Researcher: A loop phenylalanine sits between an aromatic helical patch and a set of strands at this site on a Marseilleviridae non-specific serine/threonine protein kinase.

The target sequence is: MQNFLVLSNISEIPLVQKAFDIQRKQLVVLKDANSREEEFYGKKLVHGNVLRRLDKCNNFSVFAFYETSLYGFVTTFGTCSQSFQKNVSLSLSRALRFIHSFGIVHCDVKPENVLLSFKGSIVLSDFGSSQSMPVKDPETTLAYCAPEILKGEELCEGIDWWALGCTLEFCENGYHVFLAATEEETLEKIQKRHKVAKLFSDNPKIRGEE

The starting 75-residue minibinder is: SQFDRKIDPQDVRELLAKNQVLLKAYQADLKALLDEKEAKGSAPDPLDLSIWIAETLIENAQQVIAISKSFFRRN

Predicted structure:
Amino acid sequence: MQNFLVLSNISEIPLVQKAFDIQRKQLVVLKDANSREEEFYGKKLVHGNVLRRLDKCNNFSVFAFYETSLYGFVTTFGTCSQSFQKNVSLSLSRALRFIHSFGIVHCDVKPENVLLSFKGSIVLSDFGSSQSMPVKDPETTLAYCAPEILKGEELCEGIDWWALGCTLEFCENGYHVFLAATEEETLEKIQKRHKVAKLFSDNPKIRGEE
Amino acid sequence: SQFDRKIDPQDVRELLAKNQVLLKAYQADLKALLDEKEAKGSAPDPLDLSIWIAETLIENAQQVIAISKSFFRRN
């Protein structure tokens, strides 16, 4: 499993590399080990909207390659069509329902962690912040941070639903909904709550839990 | 490198040959798409998406070709 030709570095810290897997004859991503991500993939859970780990080597994991992220797509083309936004919403809701049914919270849902293939696949990626419940001190990106995190309240799967709502607002608007010039302004925007993020956070029916 | 196993040169030859063929095909596809866009003026969203896909596939093939050639230069 060590026949890789490294093409480029996607990230330096953590080290993430685009490579060609000679044995599998496909593009892959090589990512340095992360303890939370290893705990997640060690459960061997499989779902069509969750990024598949193809293999584990001593110091790194091998992931399927996806040509772009939702972030990359929206920044290239502006916004998304309503049809595409519905597909993103459905795919990510299925992924979240799946991992939540095993007591796992992603904790870092955002457009950068939604991967797209040219064949139309949509997957949730980067479980490096994931935790089994109960959630403690989540490593969440500020612009997607649920209000209960900021208030120090009890944390559960709702933080992923809030972040999904923010992600869908990014698709609609073409920009990060809560990000502002300063951390204080960003926190103020989060506390005022955006329509879609609040709708997903407060309503199990829309999340498909009913 | 971070990979300690010796890569089989025949596998790299096959990879290089395959991606040289793919590159030519993707470049022909891109040219056809760009000619269509020029004929139509402003591109509709599906044509711009097709162009971007072709450009991405070209970049991927070029990367594989470059690293395959570098492999043989070192060996």
């Amino acid at each position: 499993m060590q026949n890789f030709l490294v093409l480029s570095n996607i990230s330096e810290i953590p080290l993430v590399q685009k490579a060609f897997d000679i044995q599998r004859k496909q593009l892959v991503v090589l990512k340095d080990a992360n303890s939370r991500e290893e705990e997640f993939y060690g459960k061997k859970l499989v779902h069509g909207n969750v990024l598949r780990r193809l293999d584990k080597c001593n110091n790194f994991s091998v992931f399927a390659f996806y040509e772009t992220s939702l972030y990359g797509f929206v920044t290239t083309f502006g916004t998304c069509s309503q049809s595409f936004q519905k597909n993103v919403s459905l795919s990510l809701s299925r992924a979240l329902r799946f991992i939540h049914s095993f007591g796992i919270v992603h904790c870092d849902v955002k457009p950068e962690n939604v991967l797209l293939s040219f064949k139309g696949s949509i997957v949730l990626s980067d479980f490096g912040s994931s935790q089994s419940m109960p959630v403690k001190d989540p490593e969440t990106t500020l612009a997607y941070c649920a209000p209960e995190i900021l208030k120090g309240e009890e944390l559960c799967e709702g933080i992923d639903w809030w972040a999904l709502g923010c992600t869908l607002e990014f698709c609609e608007n073409g920009y990060h909904v809560f990000l502002a010039a300063t951390e204080e302004e960003t926190l103020e925007k989060i506390q005022k709550r955006h329509k879609v993020a609040k709708l997903f956070s407060d309503n199990p029916k829309i999340r498909g839990e009913e | 490198s971070q990979f300690d196993r010796k890569i089989d040169p025949q596998d790299v030859r096959e990879l290089l040959a395959k991606n040289q063929v793919l590159l030519k095909a993707y470049q022909a596809d891109l040219k056809a798409l760009l000619d269509e866009k020029e004929a139509k003026g402003s591109a509709p969203d599906p044509l711009d998406l097709s162009i971007w896909i072709a450009e991405t596939l070209i970049e991927n093939a070029q990367q594989v070709i470059a690293i395959s050639k570098s492999f043989f230069r070192r060996n």

Modeller: Every structure here is computed, and the verdicts come from predicted interface scores, not measured affinities.

Researcher: Binder I53, in helix 2, rests against that phenylalanine, target F118. What does I53M do?

Modeller: It ranks far better and becomes the parent sequence. M53 touches the same ring, so flexible methionine may simply fit it more closely than branched isoleucine.

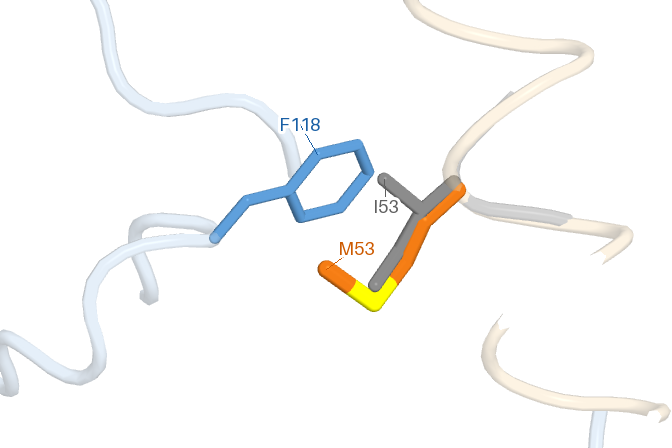
I53M beside target F118, with the old side chain gray, the new one orange and target residues blue. Each close-up shows one of several predicted models, with close polar atoms joined by dashes; only those that persist from model to model count as bonds in the text.

Researcher: What about D4E with D48R? Binder loop residue D4 grazes target Q2, and D48, in helix 2, grazes target F77.

Modeller: The pair is far inferior by the score and is dropped. No reliable binding arrangement emerges, so contacts cannot explain why.

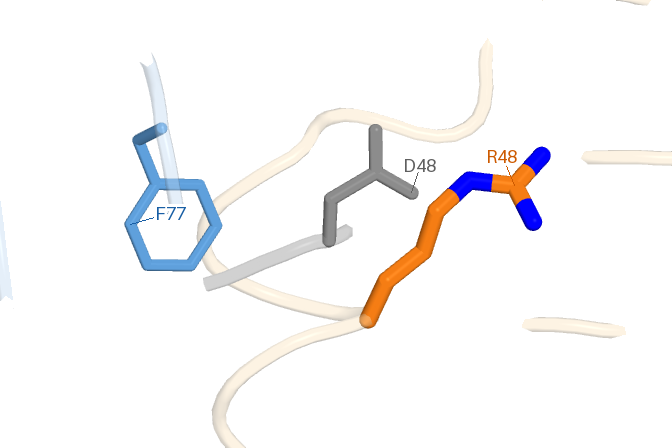
D48R near target F77, with the variant overlaid on the parent's pose.

Researcher: Take F3L, R5D, L15A and Q63M. Binder F3 and R5 brush target Q2, L15 in helix 1 meets target F20, and Q63 touches target L7 and hydrogen-bonds to target K18.

Modeller: The modelled interaction gets much weaker, so the parent sequence stays. Binder A15 and M63 keep their packing partners, but position 63 loses its hydrogen bond and the loop loses contacts. Those losses may outweigh gains elsewhere, including a salt bridge to target K25.

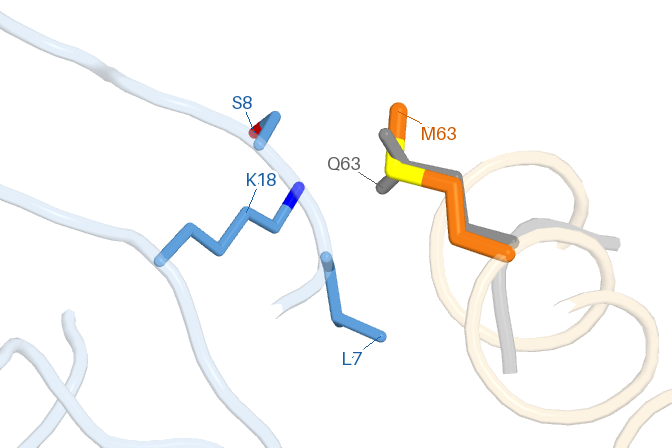
Q63M with target L7, S8 and K18.

Researcher: And R5S, I7W, W52V and V64F? Binder R5 skims target Q2, I7 meets target L5, V64 meets target L7, and W52 spans target T68, T76, F77 and F118.

Modeller: This variant ranks far worse and is discarded. Its placement is uncertain. Removing the broad tryptophan ring or crowding the strands with new aromatics could be responsible.

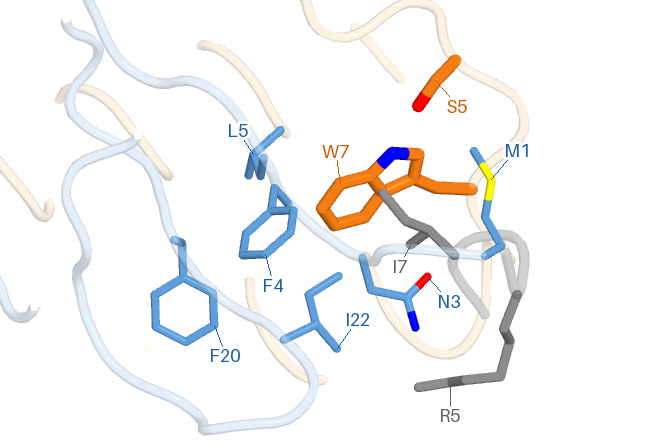
I7W and R5S near target N3, L5, F20 and I22.

Researcher: How about D45K and I67A, both in helix 2? Binder D45 has no lasting contact, while I67 lies against target L5 and L7.

Modeller: Together they are predicted to be advantageous, and both carry forward. K45 hydrogen-bonds to the backbone of target T79, while A67 keeps only target L5. Lysine's reach may compensate for lost packing, though neither change is isolated.

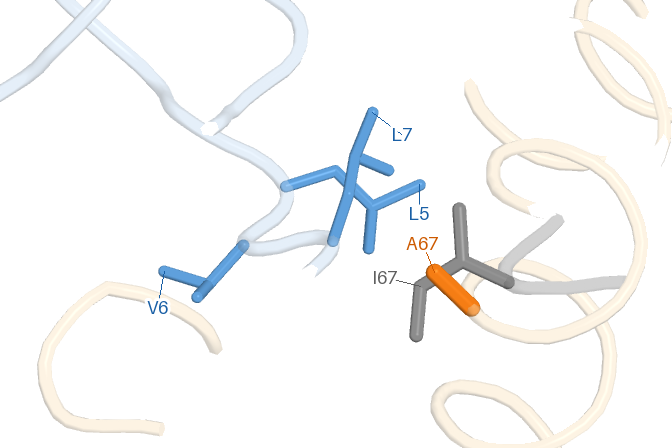
I67A beside target L5, V6 and L7.

Researcher: What of R5K with L49I? Binder R5 now lacks a steady partner, and L49 leans on target F77.

Modeller: The variant is superior by the score and becomes the parent sequence. K5 stays unengaged, I49 reaches both target F73 and F77, and binder K45 gains a hydrogen bond to the F77 backbone. Fuller coverage of the aromatic patch plausibly helps.

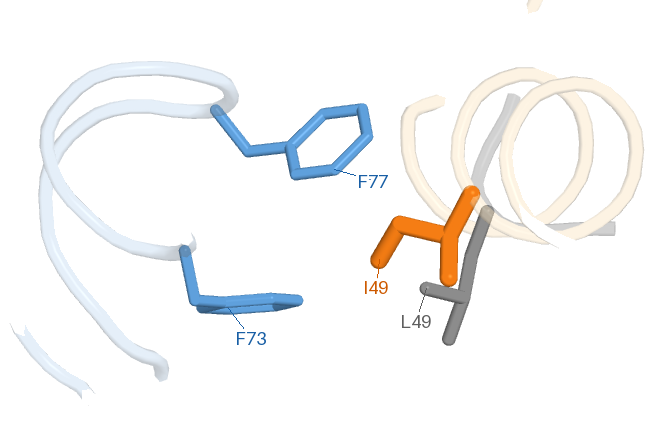
L49I with target F73 and F77.

Researcher: Binder V64 contacts target L7. How does V64I fare?

Modeller: It ranks about the same, so valine stays. The extra carbon brings contact with target F20, without evident benefit here.

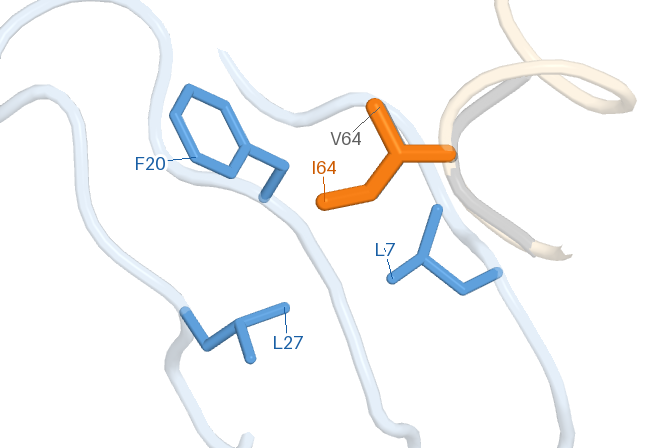
V64I among target L7, F20 and L27.

Researcher: And K6G, where the binder's loop backbone hydrogen-bonds to target N3?

Modeller: It is predicted to be tolerated, with no real gain, and is not kept. G6 only grazes target N3, but binder F3 forms a backbone hydrogen bond with target F4, and I7 meets target I22. Gains and losses may cancel.

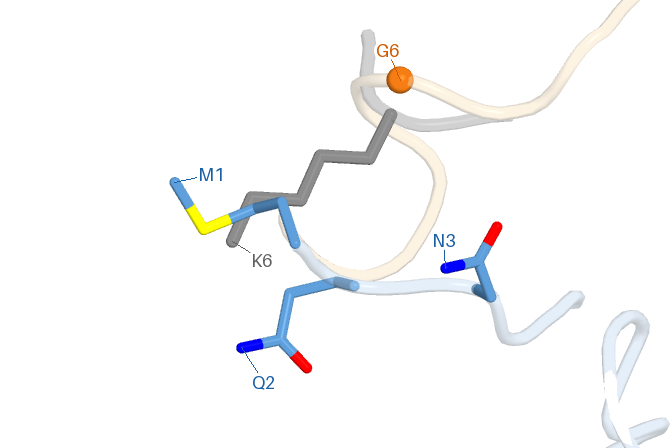
K6G near target M1, Q2 and N3.

Researcher: Consider S1I with A67Y. Binder S1 lightly touches target V6, and A67 sits on target L5.

Modeller: They are predicted to be very damaging and are left out. Y67 packs against target L7 and hydrogen-bonds to its backbone, while I1 makes only glancing contacts. Binder K6 loses its bond to target N3. Accommodating larger side chains may shift the binder.

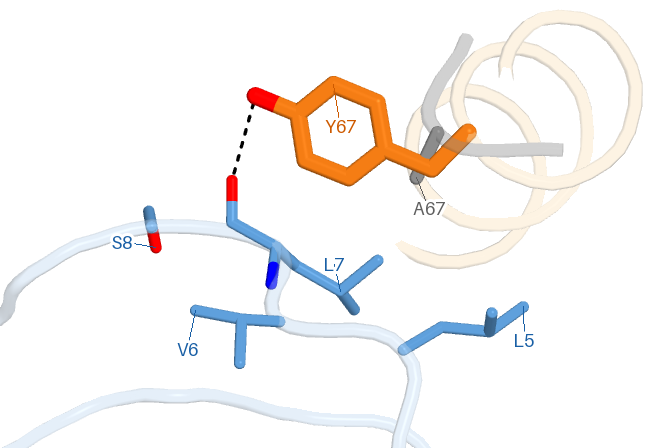
A67Y alongside target L5, V6, L7 and S8.

Researcher: What happens with F3I, K6E, I49A and T56N? Binder F3 now nestles among target F4, V6, L30 and F60. K6 bonds to target N3, I49 covers target F73 and F77, and T56 meets target F118.

Modeller: The modelled interaction gets weaker, and the parent sequence stands. N56 retains target F118, but I3 disengages, and E6 and A49 make only faint contact. Reduced hydrophobic packing at two patches is a likely cost.

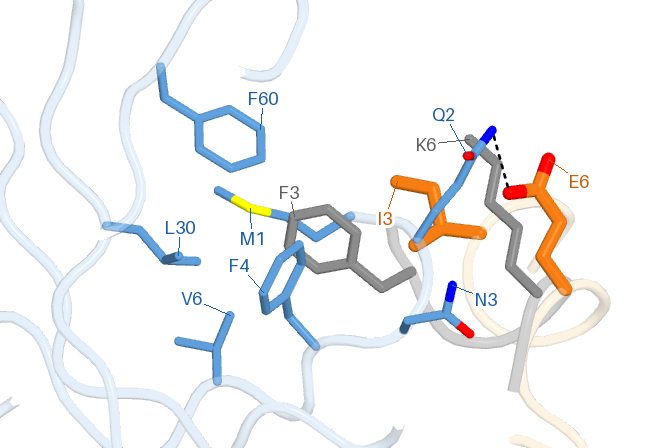
F3I and K6E with target N3, F4, V6, L30 and F60.

Researcher: Does L15V matter, given that binder L15 rests on target F20?

Modeller: The score is essentially level, so leucine remains. V15 still touches that ring and binder V64 joins it, suggesting that a smaller hydrophobic residue suffices.

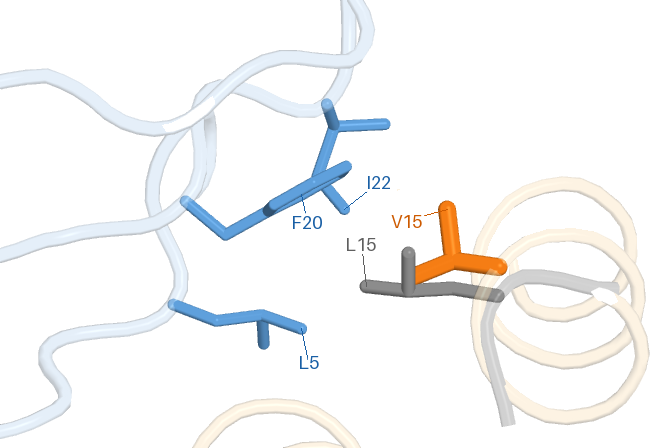
L15V near target L5, F20 and I22.

Researcher: Suppose D4E, K6G, D48R and V64I come together. Binder D4 has no stable contact, K6 bonds to target N3, D48 grazes target F77, and V64 touches target L7.

Modeller: This ranks better, and all four enter the parent sequence. E4 packs against target L5, R48 against target F77, and I64 against target L7, F20 and L27. Glycine may free the loop, as binder F3 again bonds to target F4. Apart, these changes are neutral or, for D4E with D48R in an earlier parent, very damaging, so their value appears to depend on context.

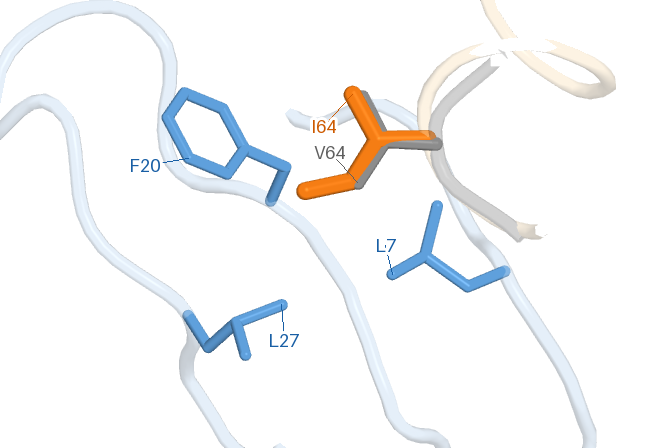
V64I with target L7, F20 and L27.

Researcher: What about Q2P, E4D, D29Q and S42G? Of these binder residues, only E4 has a steady partner, target L5.

Modeller: The ranking hardly moves, and none is adopted. Binder P2 and D4 merely brush the target, and positions 29 and 42 remain uninvolved. Binder A67 regains target L5, perhaps offsetting the loss at position 4.

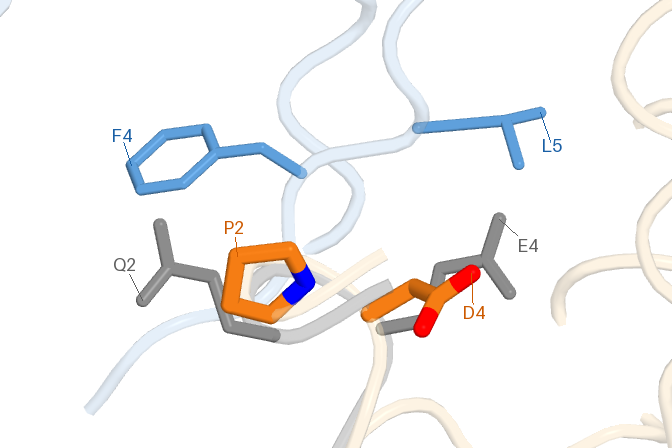
E4D and Q2P near target F4 and L5.

Researcher: Binder M53 and T56 both contact target F118. How do M53V and T56W compare?

Modeller: By the score they are far inferior, and neither is retained. With no dependable pose, the cause is uncertain. Valine may fit the ring poorly, or tryptophan may crowd it.

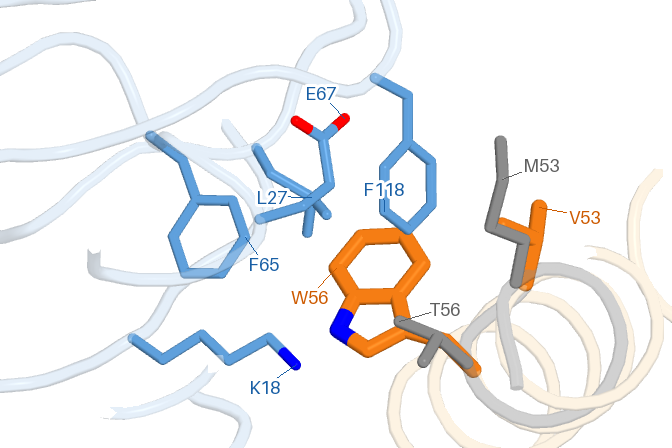
T56W and M53V with target K18, L27, F65, E67 and F118.

Researcher: And L15W with Q63Y? Binder L15 meets target F20, while Q63 touches target L7 and hydrogen-bonds to target K18.

Modeller: The variant ranks far worse and is set aside. W15 spreads over target F20, K25 and L27, but Y63 loses the hydrogen bond and scarcely reaches target L7. Binder E4 and F71 also leave target L5, suggesting that the added bulk displaces other contacts.

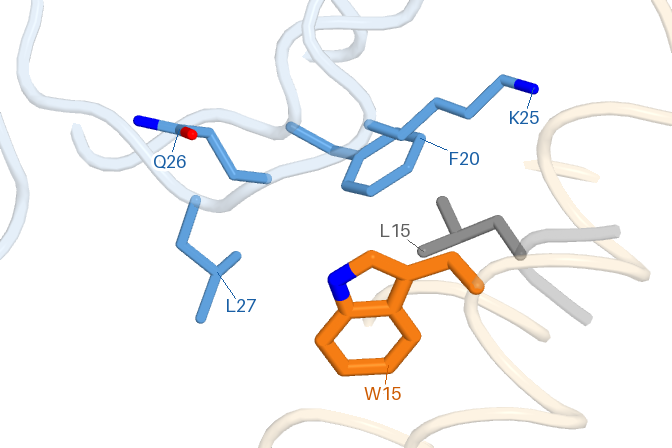
L15W near target F20, K25, Q26 and L27, with the old binder overlaid on the new pose.

Researcher: Which design ranks best overall?

Modeller: The one carrying D4E, R5K, K6G, D45K, D48R, L49I, I53M, V64I and I67A. It ranks far better than the start, with a confidently predicted interface.

Its sequence is: SQFEKGIDPQDVRELLAKNQVLLKAYQADLKALLDEKEAKGSAPKPLRISIWMAETLIENAQQIIAASKSFFRRN

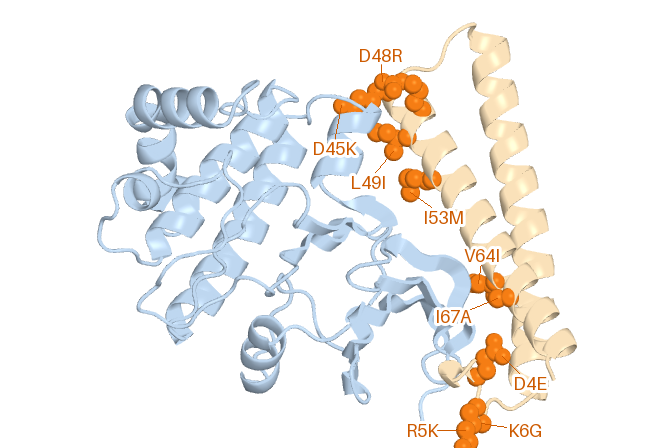
The final complex, with the target pale blue, the binder pale orange and side chains that differ from the start as orange spheres.

Researcher: What does this target want from a binder?

Modeller: The predictions favor hydrophobic cover for target F73, F77 and F118 from binder I49, W52, M53 and L57, with T56, K45 and R48 alongside. Only methionine at 53 shows its advantage as a single change.

Along the target's strands, they favor binder F3 in its hydrophobic cluster, medium aliphatic side chains at 15 and 64 against target F20, and the amides N60 and Q63 hydrogen-bonding to target K18.

They disfavor variants that add bulky aromatics at binder positions 7, 15, 56, 63, 64 or 67, or shrink positions 3, 49 or 52. Those changes all come in combinations, so each warning is tentative.